# Exploring a nanobody interface, swap by swap

The target is the ATP synthase epsilon chain from Alphaproteobacteria.

Target sequence: MLKEMSDHHLSLQLVSPNQDFFEGIIDMVVLPGEDGDFSVLPEHAPIITYLRPGKITIIEEKNKEHIYFVGSGFVKVEKNNCQVLVDYIKKSSDFNIEISRQELSKLLTEIEKESDQTQLKSLLEKKEILEEEVSFLESMK

Starting nanobody, numbered sequentially along the chain: QVQLVESGGGLVQAEGSLRLSCLVSGDVDSLNNMGWYRQAPGKQREFVARIFLEIFIKYADSVRGRFTISKDNSKKTLYLQMGSLQPEDTAVYYCRLFYGGVYWGQGTQVTVSS

All structures and effects on binding here are computed predictions, not measurements.

## G100->H

Evaluate G100->H: better binder, worse binder, or equivalent?

Prediction: Better binder. In the nanobody's CDR3 loop, G100 only grazes target S11 and I25. Histidine supplies a side chain that rests against target S11, N80 and N81 and hydrogen-bonds to the K79 backbone. This design becomes the running best, the base for further swaps until another beats it.

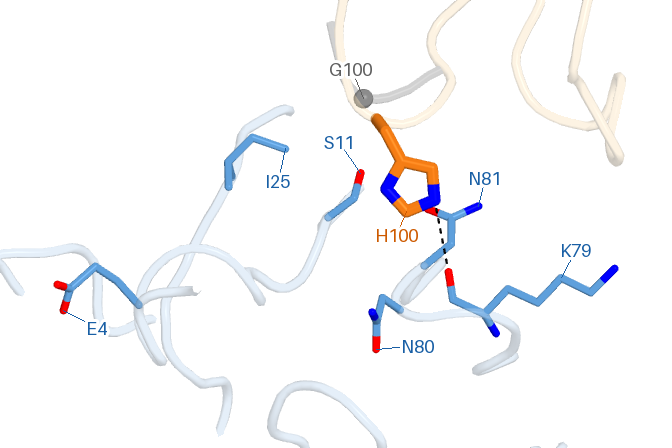
G100->H near target S11, K79, N80 and N81, with the old residue gray, the new orange and the target blue. In every panel, a dashed line is a polar contact in that particular model; the description keeps to bonds found in a majority of the models.

## N33->K/R96->H/F98->I

Is N33->K/R96->H/F98->I something I'd regret ordering, binding-wise?

Prediction: Probably; binding gets far worse. Binder N33 normally hydrogen-bonds to target Q13 and E23, while binder R96 forms a salt bridge with E23 and F98 lies against it. Disturbing this cluster may be the cost, but the design has no reliable modelled placement.

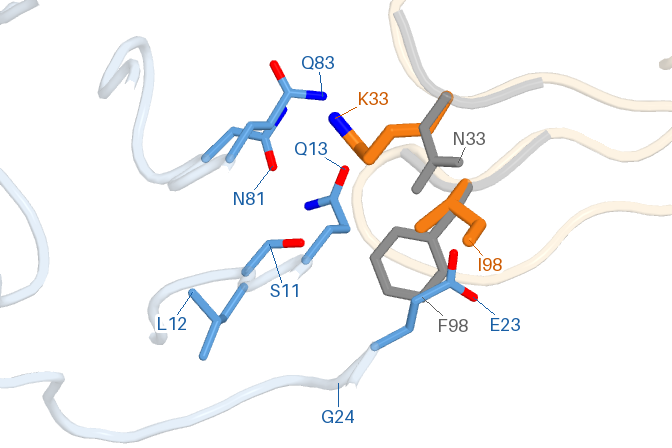
F98->I and N33->K overlaid on the earlier pose, near target Q13, E23 and G24.

## F98->Y

Would F98->Y make a stronger or a weaker candidate for binding?

Prediction: Neither; it seems equivalent. Either ring in CDR3 sits against target Q13 and E23. Tyrosine adds a hydrogen bond to the target's G24 backbone without evident benefit, so the running best keeps phenylalanine.

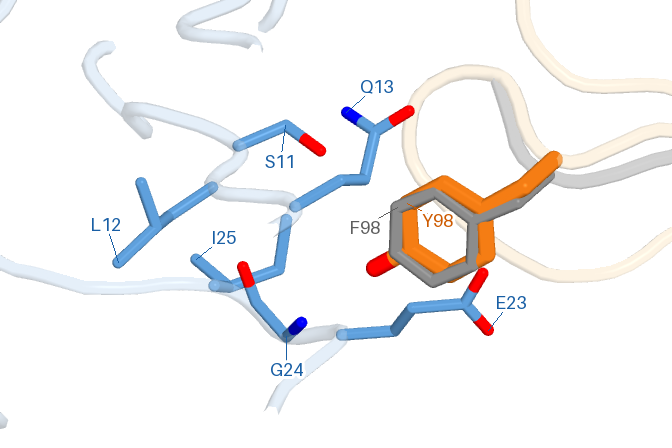
F98->Y beside target Q13, E23 and G24.

## N32->Q

Evaluate N32->Q: better, worse, or equivalent?

Prediction: A far worse binder. N32 in CDR1 brushes target K76 and Q83; the longer glutamine brushes only Q83. Binder D29 also loses its packing against target K79, but these small changes hardly explain the drop.

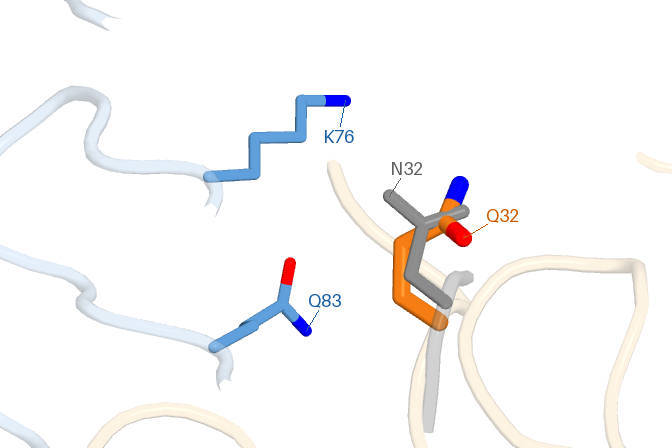
N32->Q beside target K76 and Q83.

## F52->W/I55->T/F56->R

Would I regret ordering F52->W/I55->T/F56->R?

Prediction: Probably; binding weakens greatly. The original CDR2 residues cover a largely hydrophobic target patch including V15, F74 and L85. Added bulk, polarity and charge could each suit it poorly, though no dependable complex emerges to show how.

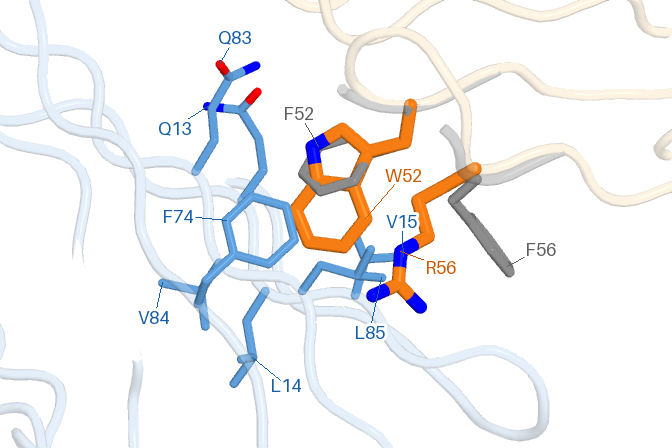
F52->W and F56->R overlaid on the earlier pose, near target V15, F74 and L85.

## D29->F/I55->L/K58->F

Would D29->F/I55->L/K58->F be a stronger or a weaker candidate?

Prediction: Much weaker, it seems. Binder F29 touches target K79 but cannot keep aspartate's salt bridge, and binder L55 lacks isoleucine's hold on target F74 and L85. Binder R50 also loses its salt bridge to target E23. New contacts, including binder F58 against target P17 and L85, apparently cannot compensate.

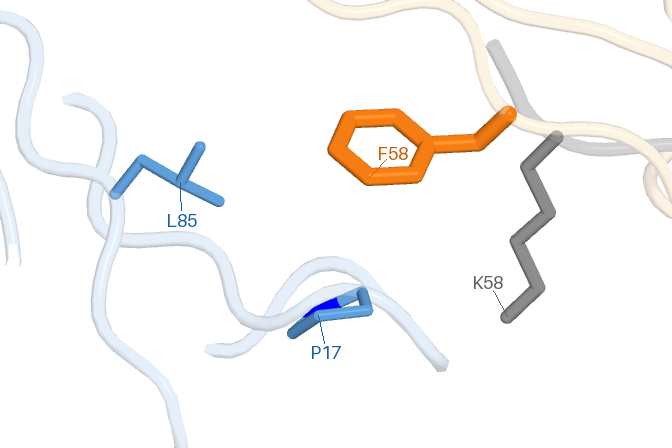
K58->F beside target P17 and L85.

## D29->Y/N33->F/F52->I

Evaluate D29->Y/N33->F/F52->I: better, worse, or equivalent?

Prediction: A much worse binder. The swaps remove the charge facing target K79, the amide bonding to Q13 and E23, and the ring covering V15 and L85. The design's placement is uncertain, and no swap can be singled out.

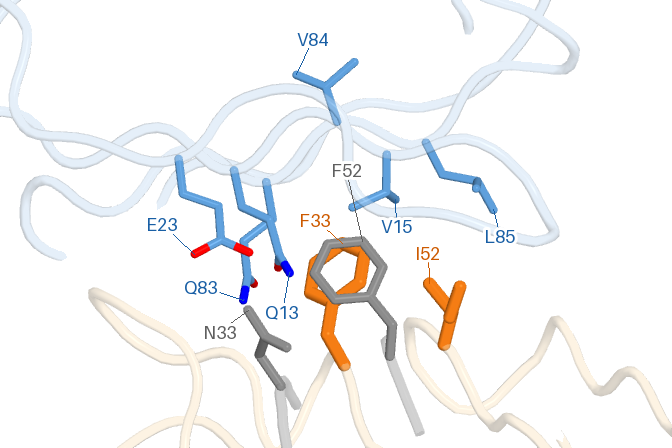
F52->I and N33->F near target Q13, V15, E23 and L85.

## N33->D/K58->R/G101->D

Is N33->D/K58->R/G101->D an order I'd regret?

Prediction: Probably; binding falls sharply. Beforehand, binder K58 only skims target P17, and binder G101 has no steady partner. Binder D33 would put negative charge near target E23, so repulsion is plausible, but there is no trustworthy pose to check.

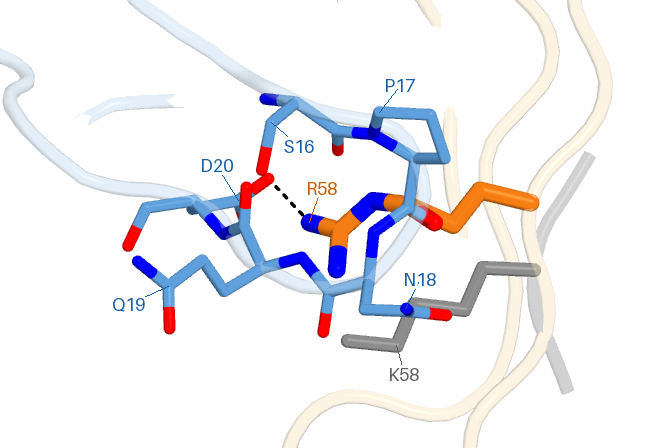
K58->R near target P17, N18 and D20.

## F56->S/F98->Y/Y103->I

Would F56->S/F98->Y/Y103->I be a stronger or a weaker candidate?

Prediction: Stronger, it seems. The small S56 gives up target V15 and P17 but keeps L85. Binder Y98 bonds to the target's G24 backbone, and binder I103 finds a hydrophobic partner, target L2, where tyrosine had none.

Nearby, binder R50 trades target E23 for the P17 backbone, and binder K58 meets target N18. Since F98->Y alone is neutral, the gain probably involves the other swaps. All three join the running best.

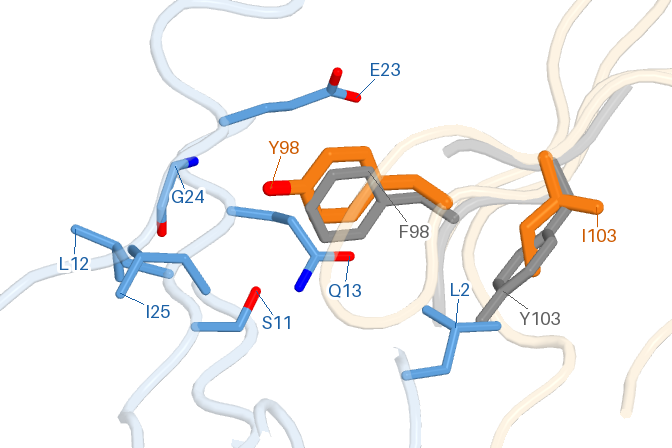
F98->Y and Y103->I near target L2, Q13, E23 and G24.

## H100->V

Evaluate H100->V: better, worse, or equivalent?

Prediction: A far worse binder. Binder H100 now nestles against target M5, S6, S11 and N80. Valine touches only the helical L2, M5 and S6, suggesting that histidine's reach toward polar S11 and N80 matters.

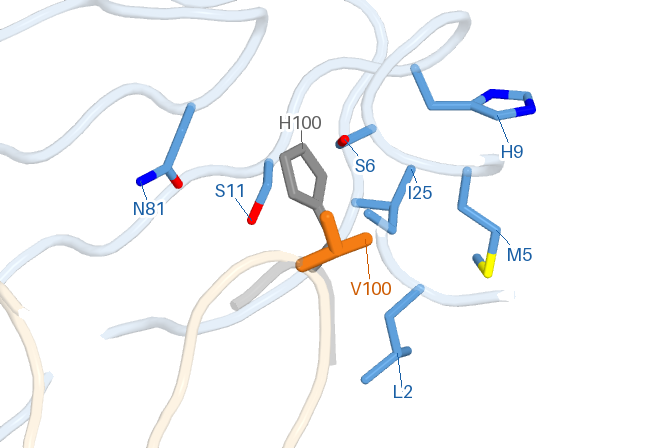
H100->V near target L2, M5, S6 and S11.

## L53->F

Would I regret ordering L53->F?

Prediction: Probably; binding gets much worse. L53 in CDR2 fits against target F74 and Q83. A rigid ring may be too bulky here, although the design cannot be placed with confidence.

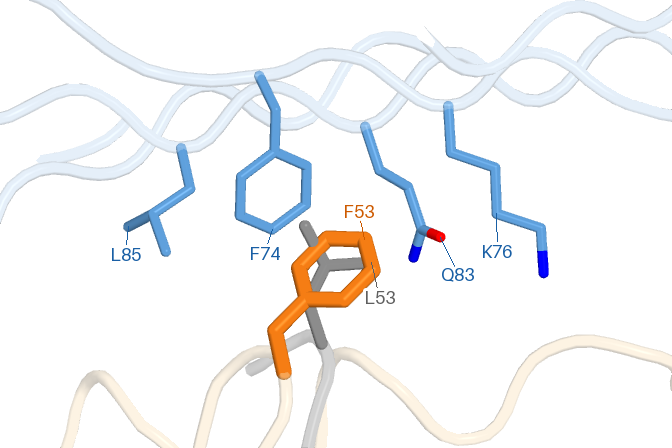
L53->F near target F74 and Q83.

## L53->I

Would L53->I make a stronger or a weaker candidate?

Prediction: Weaker, it seems. Isoleucine meets target F74 and Q83 just as leucine does, so the contacts leave the loss unexplained. Branching closer to the backbone may fit less comfortably.

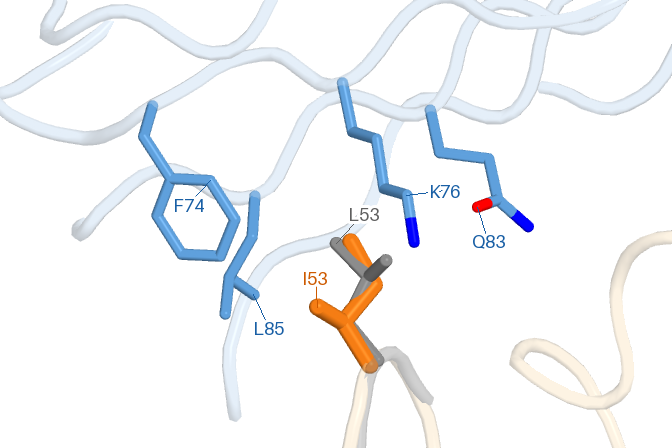
L53->I beside target F74 and Q83.

## R50->K

Evaluate R50->K: better, worse, or equivalent?

Prediction: Worse binder. R50 in CDR2 pairs with target D20 and hydrogen-bonds to the P17 backbone. Lysine forms salt bridges with target D20 and E23 but lacks the backbone bond, suggesting that charge alone cannot replace arginine's broad, hydrogen-bonding tip.

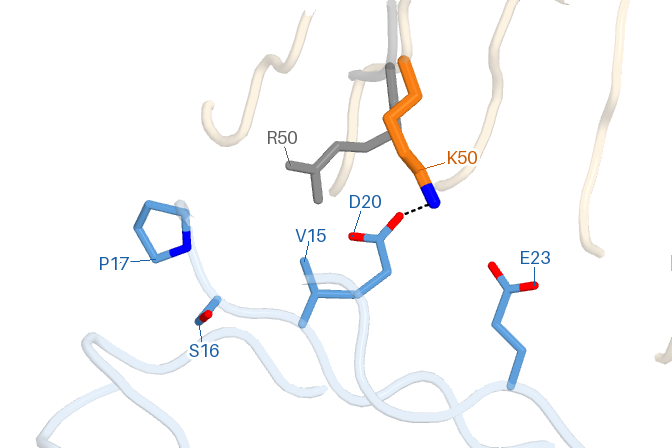
R50->K near target P17, D20 and E23.

## R50->S

Is R50->S something I'd regret ordering?

Prediction: Probably; binding drops steeply. Serine has neither the charge to pair with target D20 nor arginine's reach toward P17. That may explain why it fares worse than lysine, though its pose is unresolved.

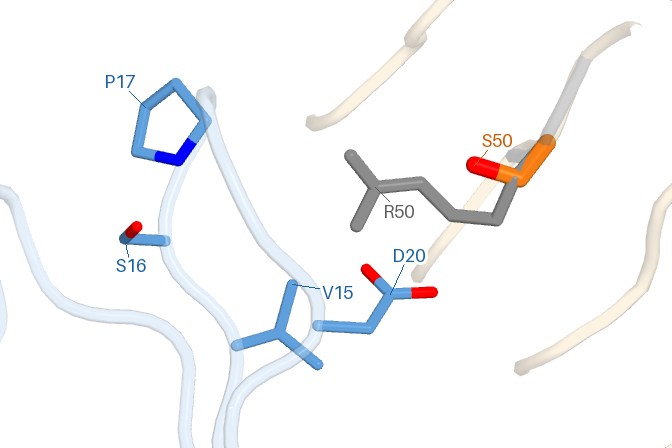
R50->S overlaid on the earlier pose, near target P17 and D20.

## D29->Q/S30->R/I55->Q

Would D29->Q/S30->R/I55->Q be a stronger or a weaker candidate?

Prediction: Far weaker, it seems. The swaps neutralize the partner of target K79, enlarge a serine grazing N81 and Q83, and put a polar group opposite F74 and L85. Any could contribute; no convincing complex is predicted.

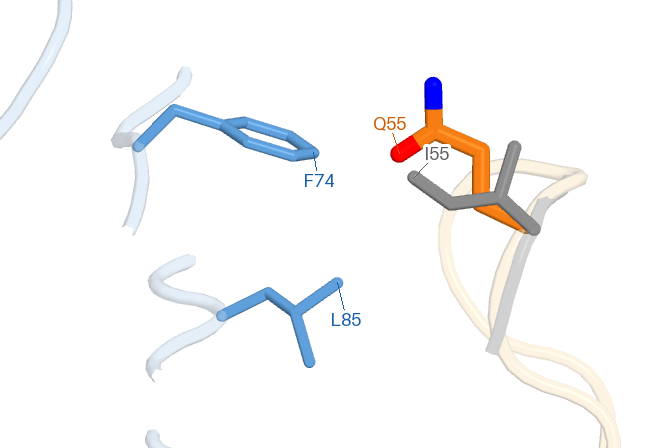
I55->Q near target F74 and L85.

## D29->T

Evaluate D29->T: better, worse, or equivalent?

Prediction: Worse binder. In CDR1, aspartate's salt bridge with target K79 gives way to a glancing contact, and binder F52 loses target V84. This lone swap suggests that the negative charge is useful.

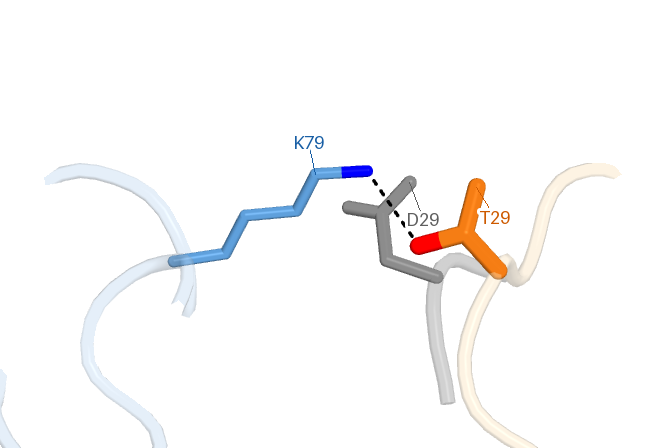
D29->T beside target K79.

## L53->T/Y98->H/H100->G

Would I regret ordering L53->T/Y98->H/H100->G?

Prediction: Probably; binding is far poorer. Each swap shrinks a contacting side chain, respectively facing target F74 and Q83, Q13 and E23, and the surface around S11. Lost packing is a plausible cause, but the new arrangement is uncertain.

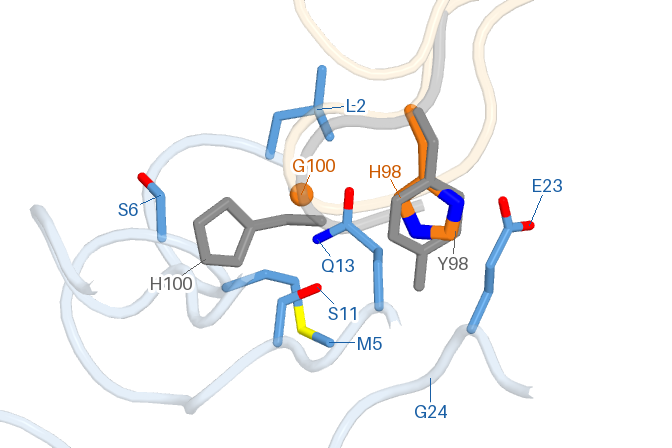
Y98->H and H100->G overlaid on the earlier pose, near target M5, S11, Q13 and E23.

## K58->R

Would K58->R make a stronger or a weaker candidate?

Prediction: Stronger, it seems. K58 in CDR2 leans on target N18 and bonds to its backbone. Arginine lies along target N18 and Q19 and forms a salt bridge with D20, which may outweigh binder R50 losing its bond to target P17. The running best adopts this swap, seen earlier in a losing combination on a different background.

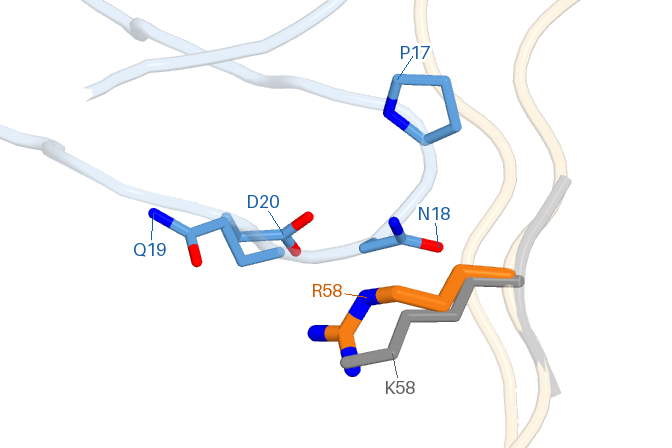
K58->R near target N18, Q19 and D20.

## What this target wants

The best design overall carries F56->S/K58->R/F98->Y/G100->H/Y103->I. It has a confidently modelled interface and is predicted to bind far better than the start.

Final sequence: QVQLVESGGGLVQAEGSLRLSCLVSGDVDSLNNMGWYRQAPGKQREFVARIFLEISIRYADSVRGRFTISKDNSKKTLYLQMGSLQPEDTAVYYCRLYYHGVIWGQGTQVTVSS

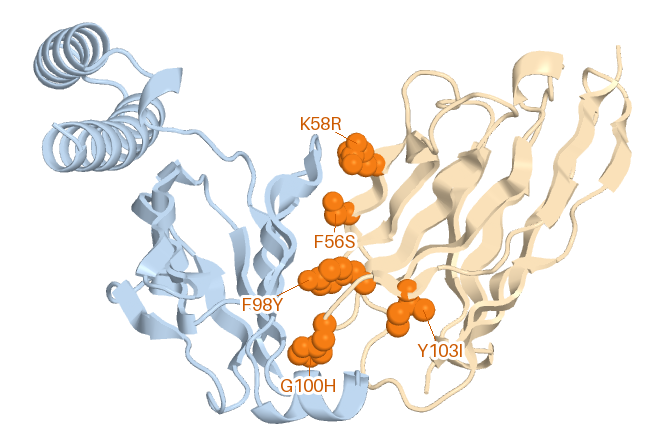
The final complex, with the target pale blue, the binder pale orange and side chains changed from the start as orange spheres.

The predictions favor a hydrophobic CDR2 center, with binder F52, L53 and I55 covering target V15, F74 and L85. Around it they favor complementary charges: binder D29 for target K79, binder R50 and R58 for target D20, and binder R96 for target E23, alongside the hydrogen-bonding amide of binder N33. Support for N33, F52, I55 and R96 comes only from contacts and combined swaps.

In CDR3, they favor histidine at 100 and accept phenylalanine or tyrosine at 98. Binder S56 and I103 are supported only as part of a combination.

They argue against removing the paired charges, shrinking binder H100, or assuming that similar residues are interchangeable: N32->Q, R50->K and L53->I all weaken predicted binding.